# Reading mutations at a minibinder interface

The target is a DUF6457 domain-containing protein from Micrococcales: MVGTDSAPEAQQPDPQPGGAPLVRWVEDLAAALDLEADVPLHELLDVTREVAHGVTRVAGPITTYLVGQAVARGMSAEEAIASVRRVLEEH

The starting design is an 88-residue helical minibinder: ESDIIEEFVKLFEELAELTDDDEEIEAFEEIGLTFYLAGQLIEQAEKEGKKDKKKKKKIIKIAKEAIKQAIEAFKEWLKEEKKEKKKS

Structure prediction before any mutation:
Amino acid sequence: MVGTDSAPEAQQPDPQPGGAPLVRWVEDLAAALDLEADVPLHELLDVTREVAHGVTRVAGPITTYLVGQAVARGMSAEEAIASVRRVLEEH
Amino acid sequence: ESDIIEEFVKLFEELAELTDDDEEIEAFEEIGLTFYLAGQLIEQAEKEGKKDKKKKKKIIKIAKEAIKQAIEAFKEWLKEEKKEKKKS
């Protein structure tokens, strides 16, 4: 028995929030640190899907990471996502 | 720091090994949201952390942990999806 994996807690296959407890944790922490945590959920899901199909499946999460950086630097989420789509069209 | 880049490369490889089905990855929105939030928080910390390196390191550590836990949650979510598909 290898007890190092407490991940059994993940048997809570998402009872409710529609998101992992981790997303809520990160949002709560951002608020506590007075950081902006604006989450354009539907737009992010759409562009992630577009990238996963147009490039490769794991490119989706990497793209959302880069979009978050762009937003923190002052770009609107709309502008960042439009830029992703432009790059994708050239792919 | 370079630790974050190395961690992302490893997580990339783990994601690619978990499934060949792009729809399964898309369905687990928590990964995309966690990566987005990590990118936003880390960049904000970089902009503010020049004066307080301790706060910057704390935020980066928390973001890396959140990404690791999102990957673990995806692995468990994927197990449940495969069970449902076998039932049908």

The site is largely helical and hydrophobic, including target Val26, Leu41, Leu44, Val58, Pro61 and Tyr65. It also offers Arg49, Arg57, Arg73 and some flanking loops. The binder's second helix supplies most of the starting contacts.

Every structure and outcome here is a computed view of the interface, not a laboratory result. Each variant carries mutations in the binder and is compared with the template, the best design so far.

## 1. Leu37→Lys + Glu76→Arg

If Leu37→Lys + Glu76→Arg is introduced, the predicted verdict for binding is impairment. Binder Leu37, on helix 2, rests against target Val26 and Val39; lysine keeps Val26 but trades Val39 for Ala30. Position 76 makes no steady contact either way. A charge in a hydrophobic patch is the likelier cost, though neither mutation is tested alone. The starting design remains the template.

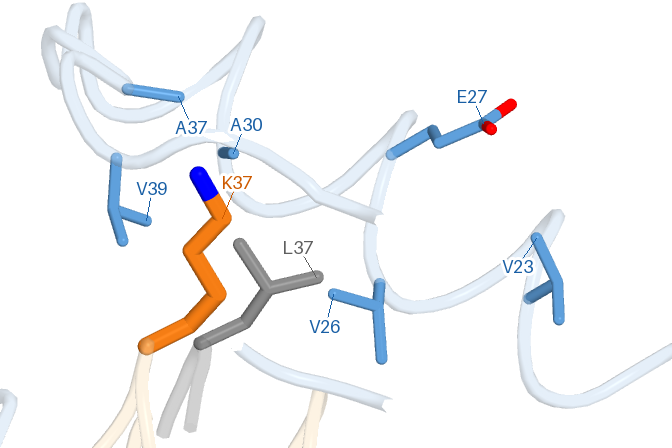
Leu37→Lys near target Val26, Ala30 and Val39, with the old side chain gray, the new one orange and target residues blue. In every panel, a dashed line is a polar contact in that particular model; the text goes by what most predictions agree on, which may be fewer bonds.

## 2. Glu26→Lys + Gln44→Lys

If the binder is given Glu26→Lys + Gln44→Lys, it is predicted to bind worse. Binder Gln44 touches target Leu35 and Glu36 and hydrogen-bonds to the Glu36 backbone; lysine retains only Leu35. Position 26 has no steady partner, but its charge reversal could matter at a distance, so the cause stays open. The pair is dropped.

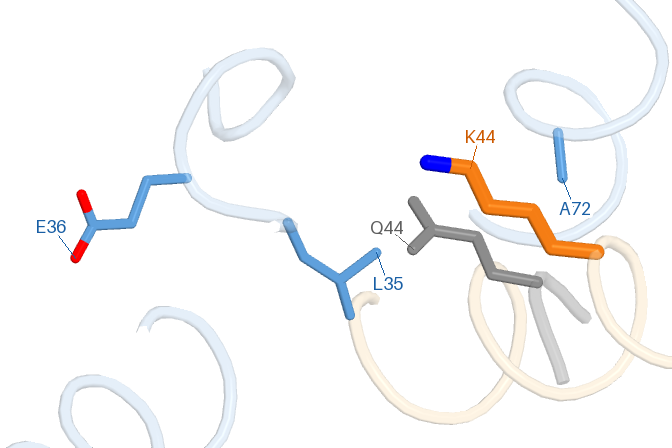
Gln44→Lys beside target Leu35, Glu36 and Ala72.

## 3. Glu43→Asp

With Glu43→Asp, the binder is expected to bind less tightly. Binder Glu43 lies along target Gln69 and Ala72 and forms a salt bridge with Arg73. The variant cannot be placed on the target with confidence. Aspartate, one methylene shorter, may pull the charge into the packed surface, and it is also a poorer helix former. Glutamate stays.

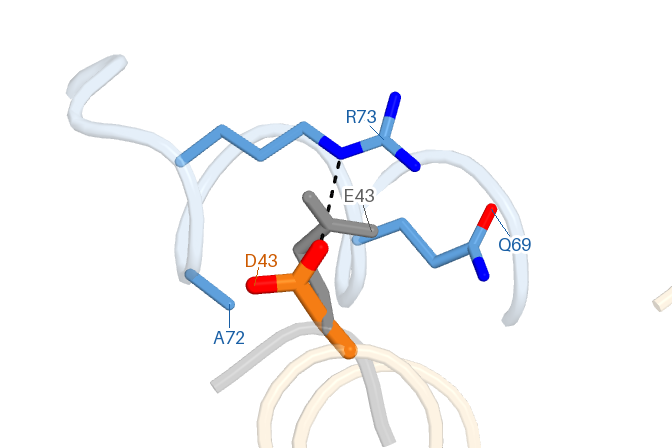
Position 43 in Glu43→Asp, with target Gln69, Ala72 and Arg73.

## 4. Leu15→Val + Glu76→Asp

Leu15→Val + Glu76→Asp is computed to be about equivalent to the template. The shorter valine, on helix 1, gives up leucine's contact with target Val58, and position 76 still has no steady partner. That Val58 contact appears dispensable, but the template is unchanged.

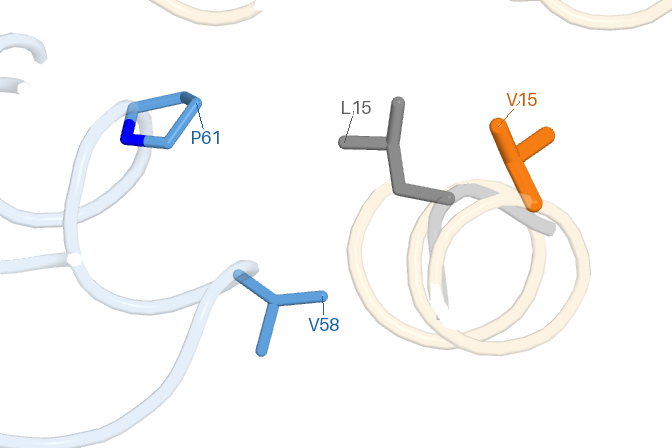
Leu15→Val near target Val58 and Pro61.

## 5. Thr19→Val + Glu43→Val

Binding after Thr19→Val + Glu43→Val is predicted to improve. In the loop after helix 1, binder Val19 keeps the backbone hydrogen bond to target Arg57 and now also leans against that residue. Binder Val43 loses the salt bridge but still covers target Gln69, Ala72 and Arg73.

The salt bridge therefore seems optional, and a small nonpolar side chain may fit where aspartate's short, charged one does not. Either valine could account for the gain, and both enter the template.

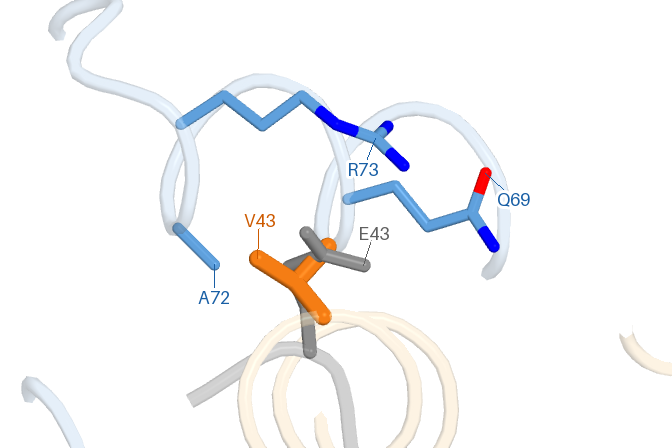
Glu43→Val against target Gln69, Ala72 and Arg73.

## 6. Gln40→Met

The expected outcome of Gln40→Met is no real change in binding. Both side chains reach from helix 2 to target Gly68 and Ala72, suggesting that their similar length matters more here than polarity. The template keeps glutamine.

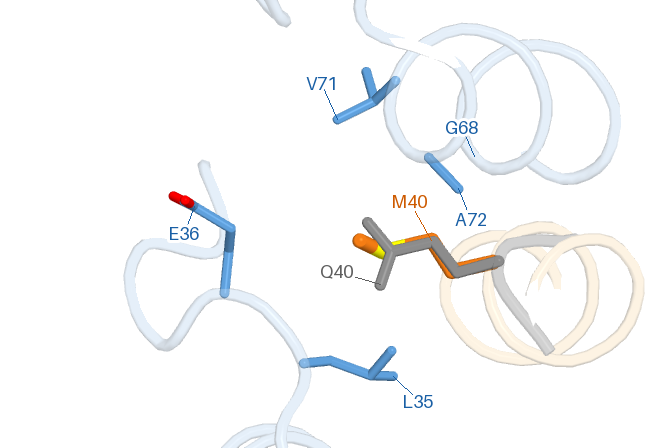
Gln40→Met near target Gly68 and Ala72.

## 7. Glu30→Trp

If Glu30→Trp is introduced, the model's verdict is weaker binding. In the template, binder Glu30 hydrogen-bonds to the backbone of target Gly18 and Gly19 and touches Leu45. Tryptophan exchanges these for contacts with target Leu22 and Val23. The added hydrophobic surface apparently cannot replace a polar grip on the loop, and the mutation is discarded.

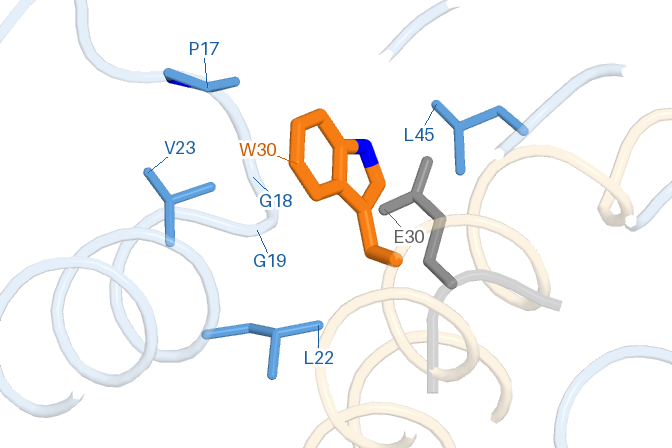
Glu30→Trp among target Gly18, Gly19, Leu22, Val23 and Leu45.

## 8. Glu30→Asp + Gly39→Trp

Given Glu30→Asp + Gly39→Trp, the binder is predicted to bind far worse. No reliable arrangement of the complex emerges, so any explanation is inference. Aspartate may fall short of the target's glycine loop. Binder Gly39 just grazes target Tyr65, Gly68 and Gln69, where there may be no room for an indole ring. Neither mutation is kept.

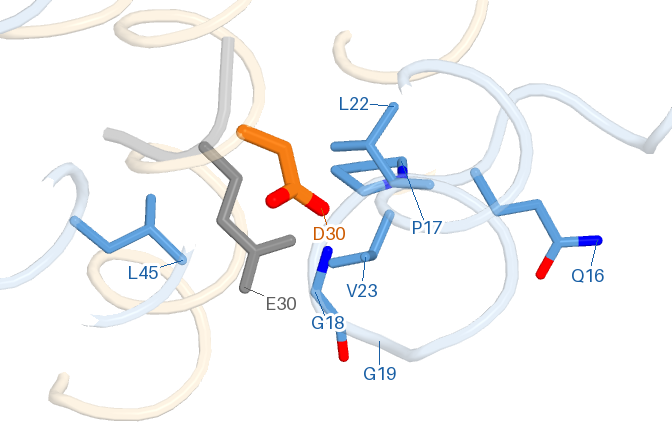
Glu30→Asp, overlaid on the template's pose, near target Gly18, Gly19 and Leu45.

## 9. Phe12→Tyr

With Phe12→Tyr, the binder is expected to bind more tightly. Both rings sit against target Val58 and Pro61, and no hydrogen bond appears for the new hydroxyl. Elsewhere, binder Val9 gains target Val58 and Ile62, and binder Glu29 gains target Arg49, while binder Val19 loses its bond to target Arg57. A small reseating may explain the benefit, though the ring's own contacts do not. Tyr12 joins the template.

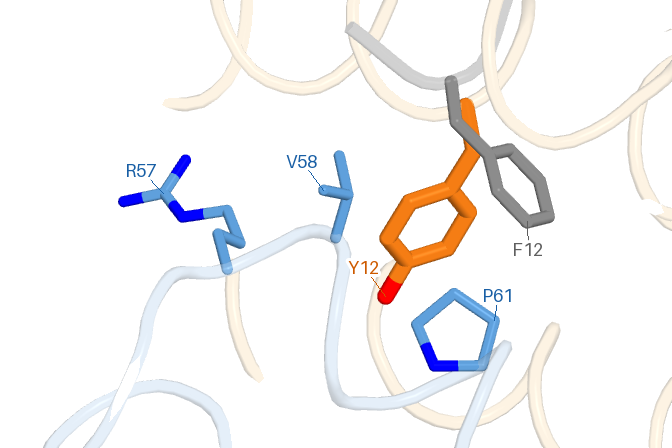
Phe12→Tyr beside target Arg57, Val58 and Pro61.

## 10. Glu30→Gln + Lys58→Arg

Glu30→Gln + Lys58→Arg leaves predicted binding about the same. Binder Gln30 loses target Gly18 but still hydrogen-bonds to the Gly19 backbone and touches Leu22 and Leu45. Binder position 58, on helix 3, makes no steady contact. Together with the tryptophan and aspartate variants, this suggests that position 30 needs reach and hydrogen bonding more than charge. The template stands.

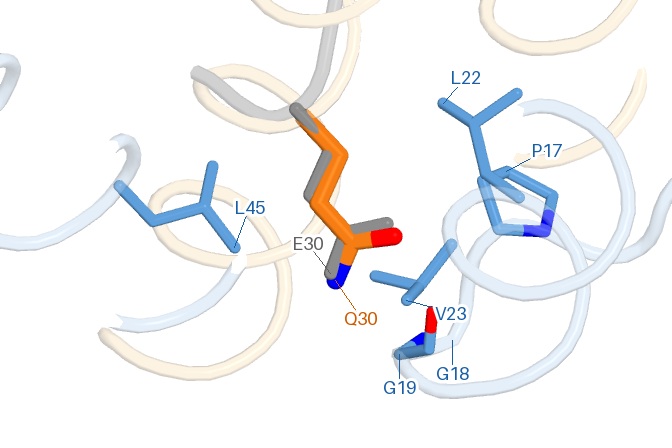
Glu30→Gln near target Gly18, Gly19, Leu22 and Leu45.

## 11. Ile5→Met + Glu29→Arg

Binding after Ile5→Met + Glu29→Arg is predicted to deteriorate sharply. Binder Ile5 nestles against target Ile62 and Tyr65, whereas methionine holds neither. Binder Glu29 touches target Thr48 and forms a salt bridge with Arg49; arginine loses both and meets Leu45 instead. Charge repulsion and lost packing could each contribute, and the pair is rejected.

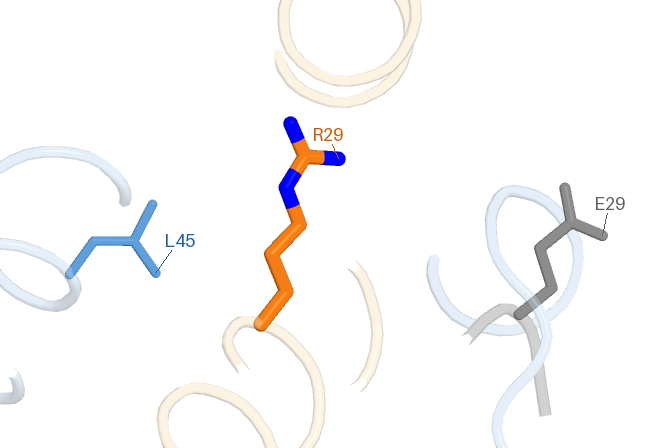
Glu29→Arg near target Leu45, with the earlier binder overlaid on the variant's pose.

## 12. Glu26→Asn + Leu33→Gln

The computed outcome of Glu26→Asn + Leu33→Gln is a large loss of binding. Binder Leu33 fills a hydrophobic pocket formed by target Val23, Val26, Leu41, Leu44 and Leu45. Glutamine keeps only Val23 and picks up Val39, as might be expected of an amide avoiding burial. Binder Glu26 merely brushes target Arg49, so position 33 is the stronger suspect. Both original residues stay.

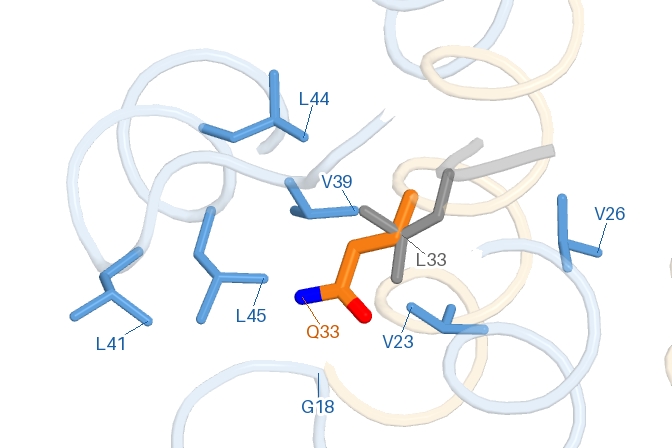
Leu33→Gln among target Val23, Val26, Val39, Leu41, Leu44 and Leu45.

## 13. Ile4→Leu

If Ile4→Leu is introduced, the predicted verdict is no appreciable change. Binder Ile4, near the start of helix 1, touches target Tyr65, while leucine finds no steady partner. This contact seems to contribute little, and the template is retained.

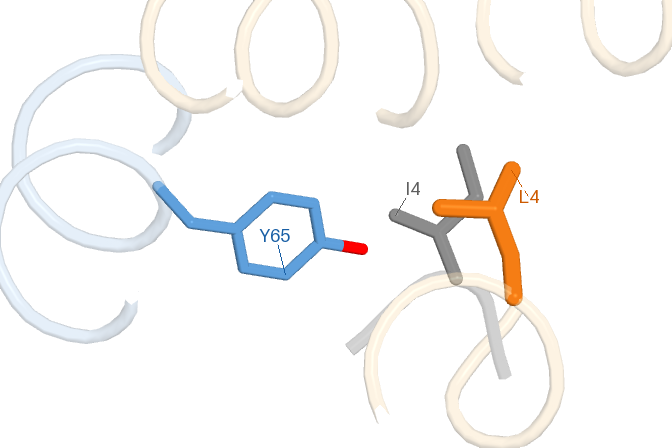
Ile4→Leu near target Tyr65.

## 14. Glu29→Gln + Leu33→Val

If the binder is given Glu29→Gln + Leu33→Val, it is expected to bind worse. Binder Gln29 loses the salt bridge to target Arg49 and hydrogen-bonds to the Arg57 backbone instead. Binder Val33 keeps target Val23, Leu41 and Leu45 but misses Val26 and Leu44, and the whole binder shifts. An underfilled pocket, the missing charge pair, or both may be responsible. Neither mutation is carried forward.

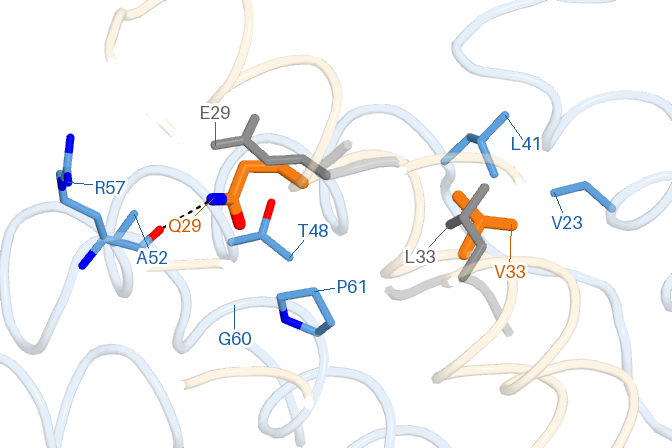
Glu29→Gln + Leu33→Val with target Val23, Leu41, Thr48 and Arg57.

## 15. Glu13→Gln

With Glu13→Gln, the binder is expected to bind about as tightly. Either side chain touches target Val58 from helix 1, a contact that should not need a charge. The template keeps glutamate.

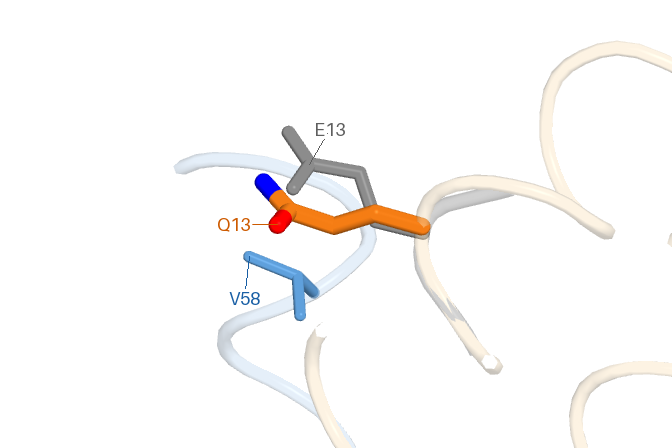
Glu13→Gln beside target Val58.

## 16. Gln44→Lys + Ala70→Ser

Gln44→Lys + Ala70→Ser is computed to bind better than the template. Binder position 44 only skims target Leu33 and Leu35, before and after. On helix 3, binder Ser70 makes a faint new contact with target Pro15. Binder Gln40 also gains a hydrogen bond to the target's Glu36 backbone, while binder Leu33 loses target Leu44.

Gln44→Lys is also part of the less favorable variant 2, but there the glutamine has a hydrogen bond to lose, and the partner mutation differs. These modest contact changes do not settle which mutation helps. Both are kept.

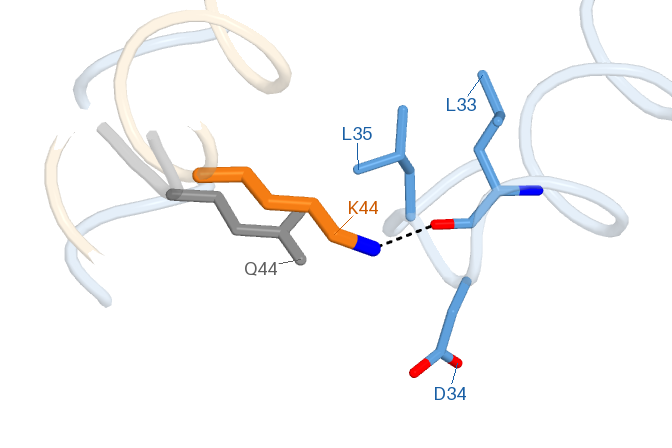
Gln44→Lys near target Leu33, Asp34 and Leu35.

## The resulting design

The best design overall carries Phe12→Tyr + Thr19→Val + Glu43→Val + Gln44→Lys + Ala70→Ser: ESDIIEEFVKLYEELAELVDDDEEIEAFEEIGLTFYLAGQLIVKAEKEGKKDKKKKKKIIKIAKEAIKQSIEAFKEWLKEEKKEKKKS

It is predicted to bind far better than the starting design, with a confidently modelled interface.

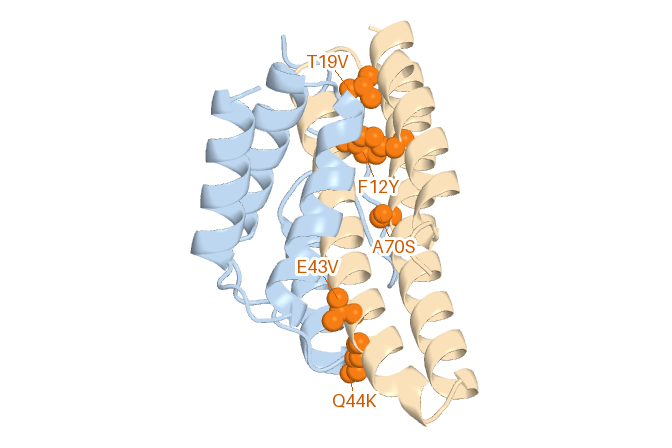
The final complex, with the target pale blue, the binder pale orange and side chains that differ from the start as orange spheres.

## What this target wants from a binder

The predictions favor a hydrophobic face on helix 2. Binder Leu33 fills the pocket around target Val23, Val26, Leu41 and Leu45, and binder Leu37 covers target Val26 and Leu29. Binder Phe35 and Tyr36, never mutated here, meet the target helix spanning Pro61 to Gly68. Valine suits binder position 43, opposite target Ala72. On helix 1, tyrosine is preferred to phenylalanine at position 12, against target Val58 and Pro61, with binder Ile5 and Val9 extending the nonpolar surface.

Around that core, the predictions favor an acid at binder position 29 to pair with target Arg49, and glutamate or glutamine at 30 to reach the target's Gly19 backbone. Binder positions 4, 13, 15 and 40 tolerate the substitutions tried.

The clearest things to avoid are aspartate at binder position 43 and tryptophan at 30. Paired mutations also argue, less directly, against a polar or smaller residue at 33, a positive charge at 29 or 37, and bulk at 39.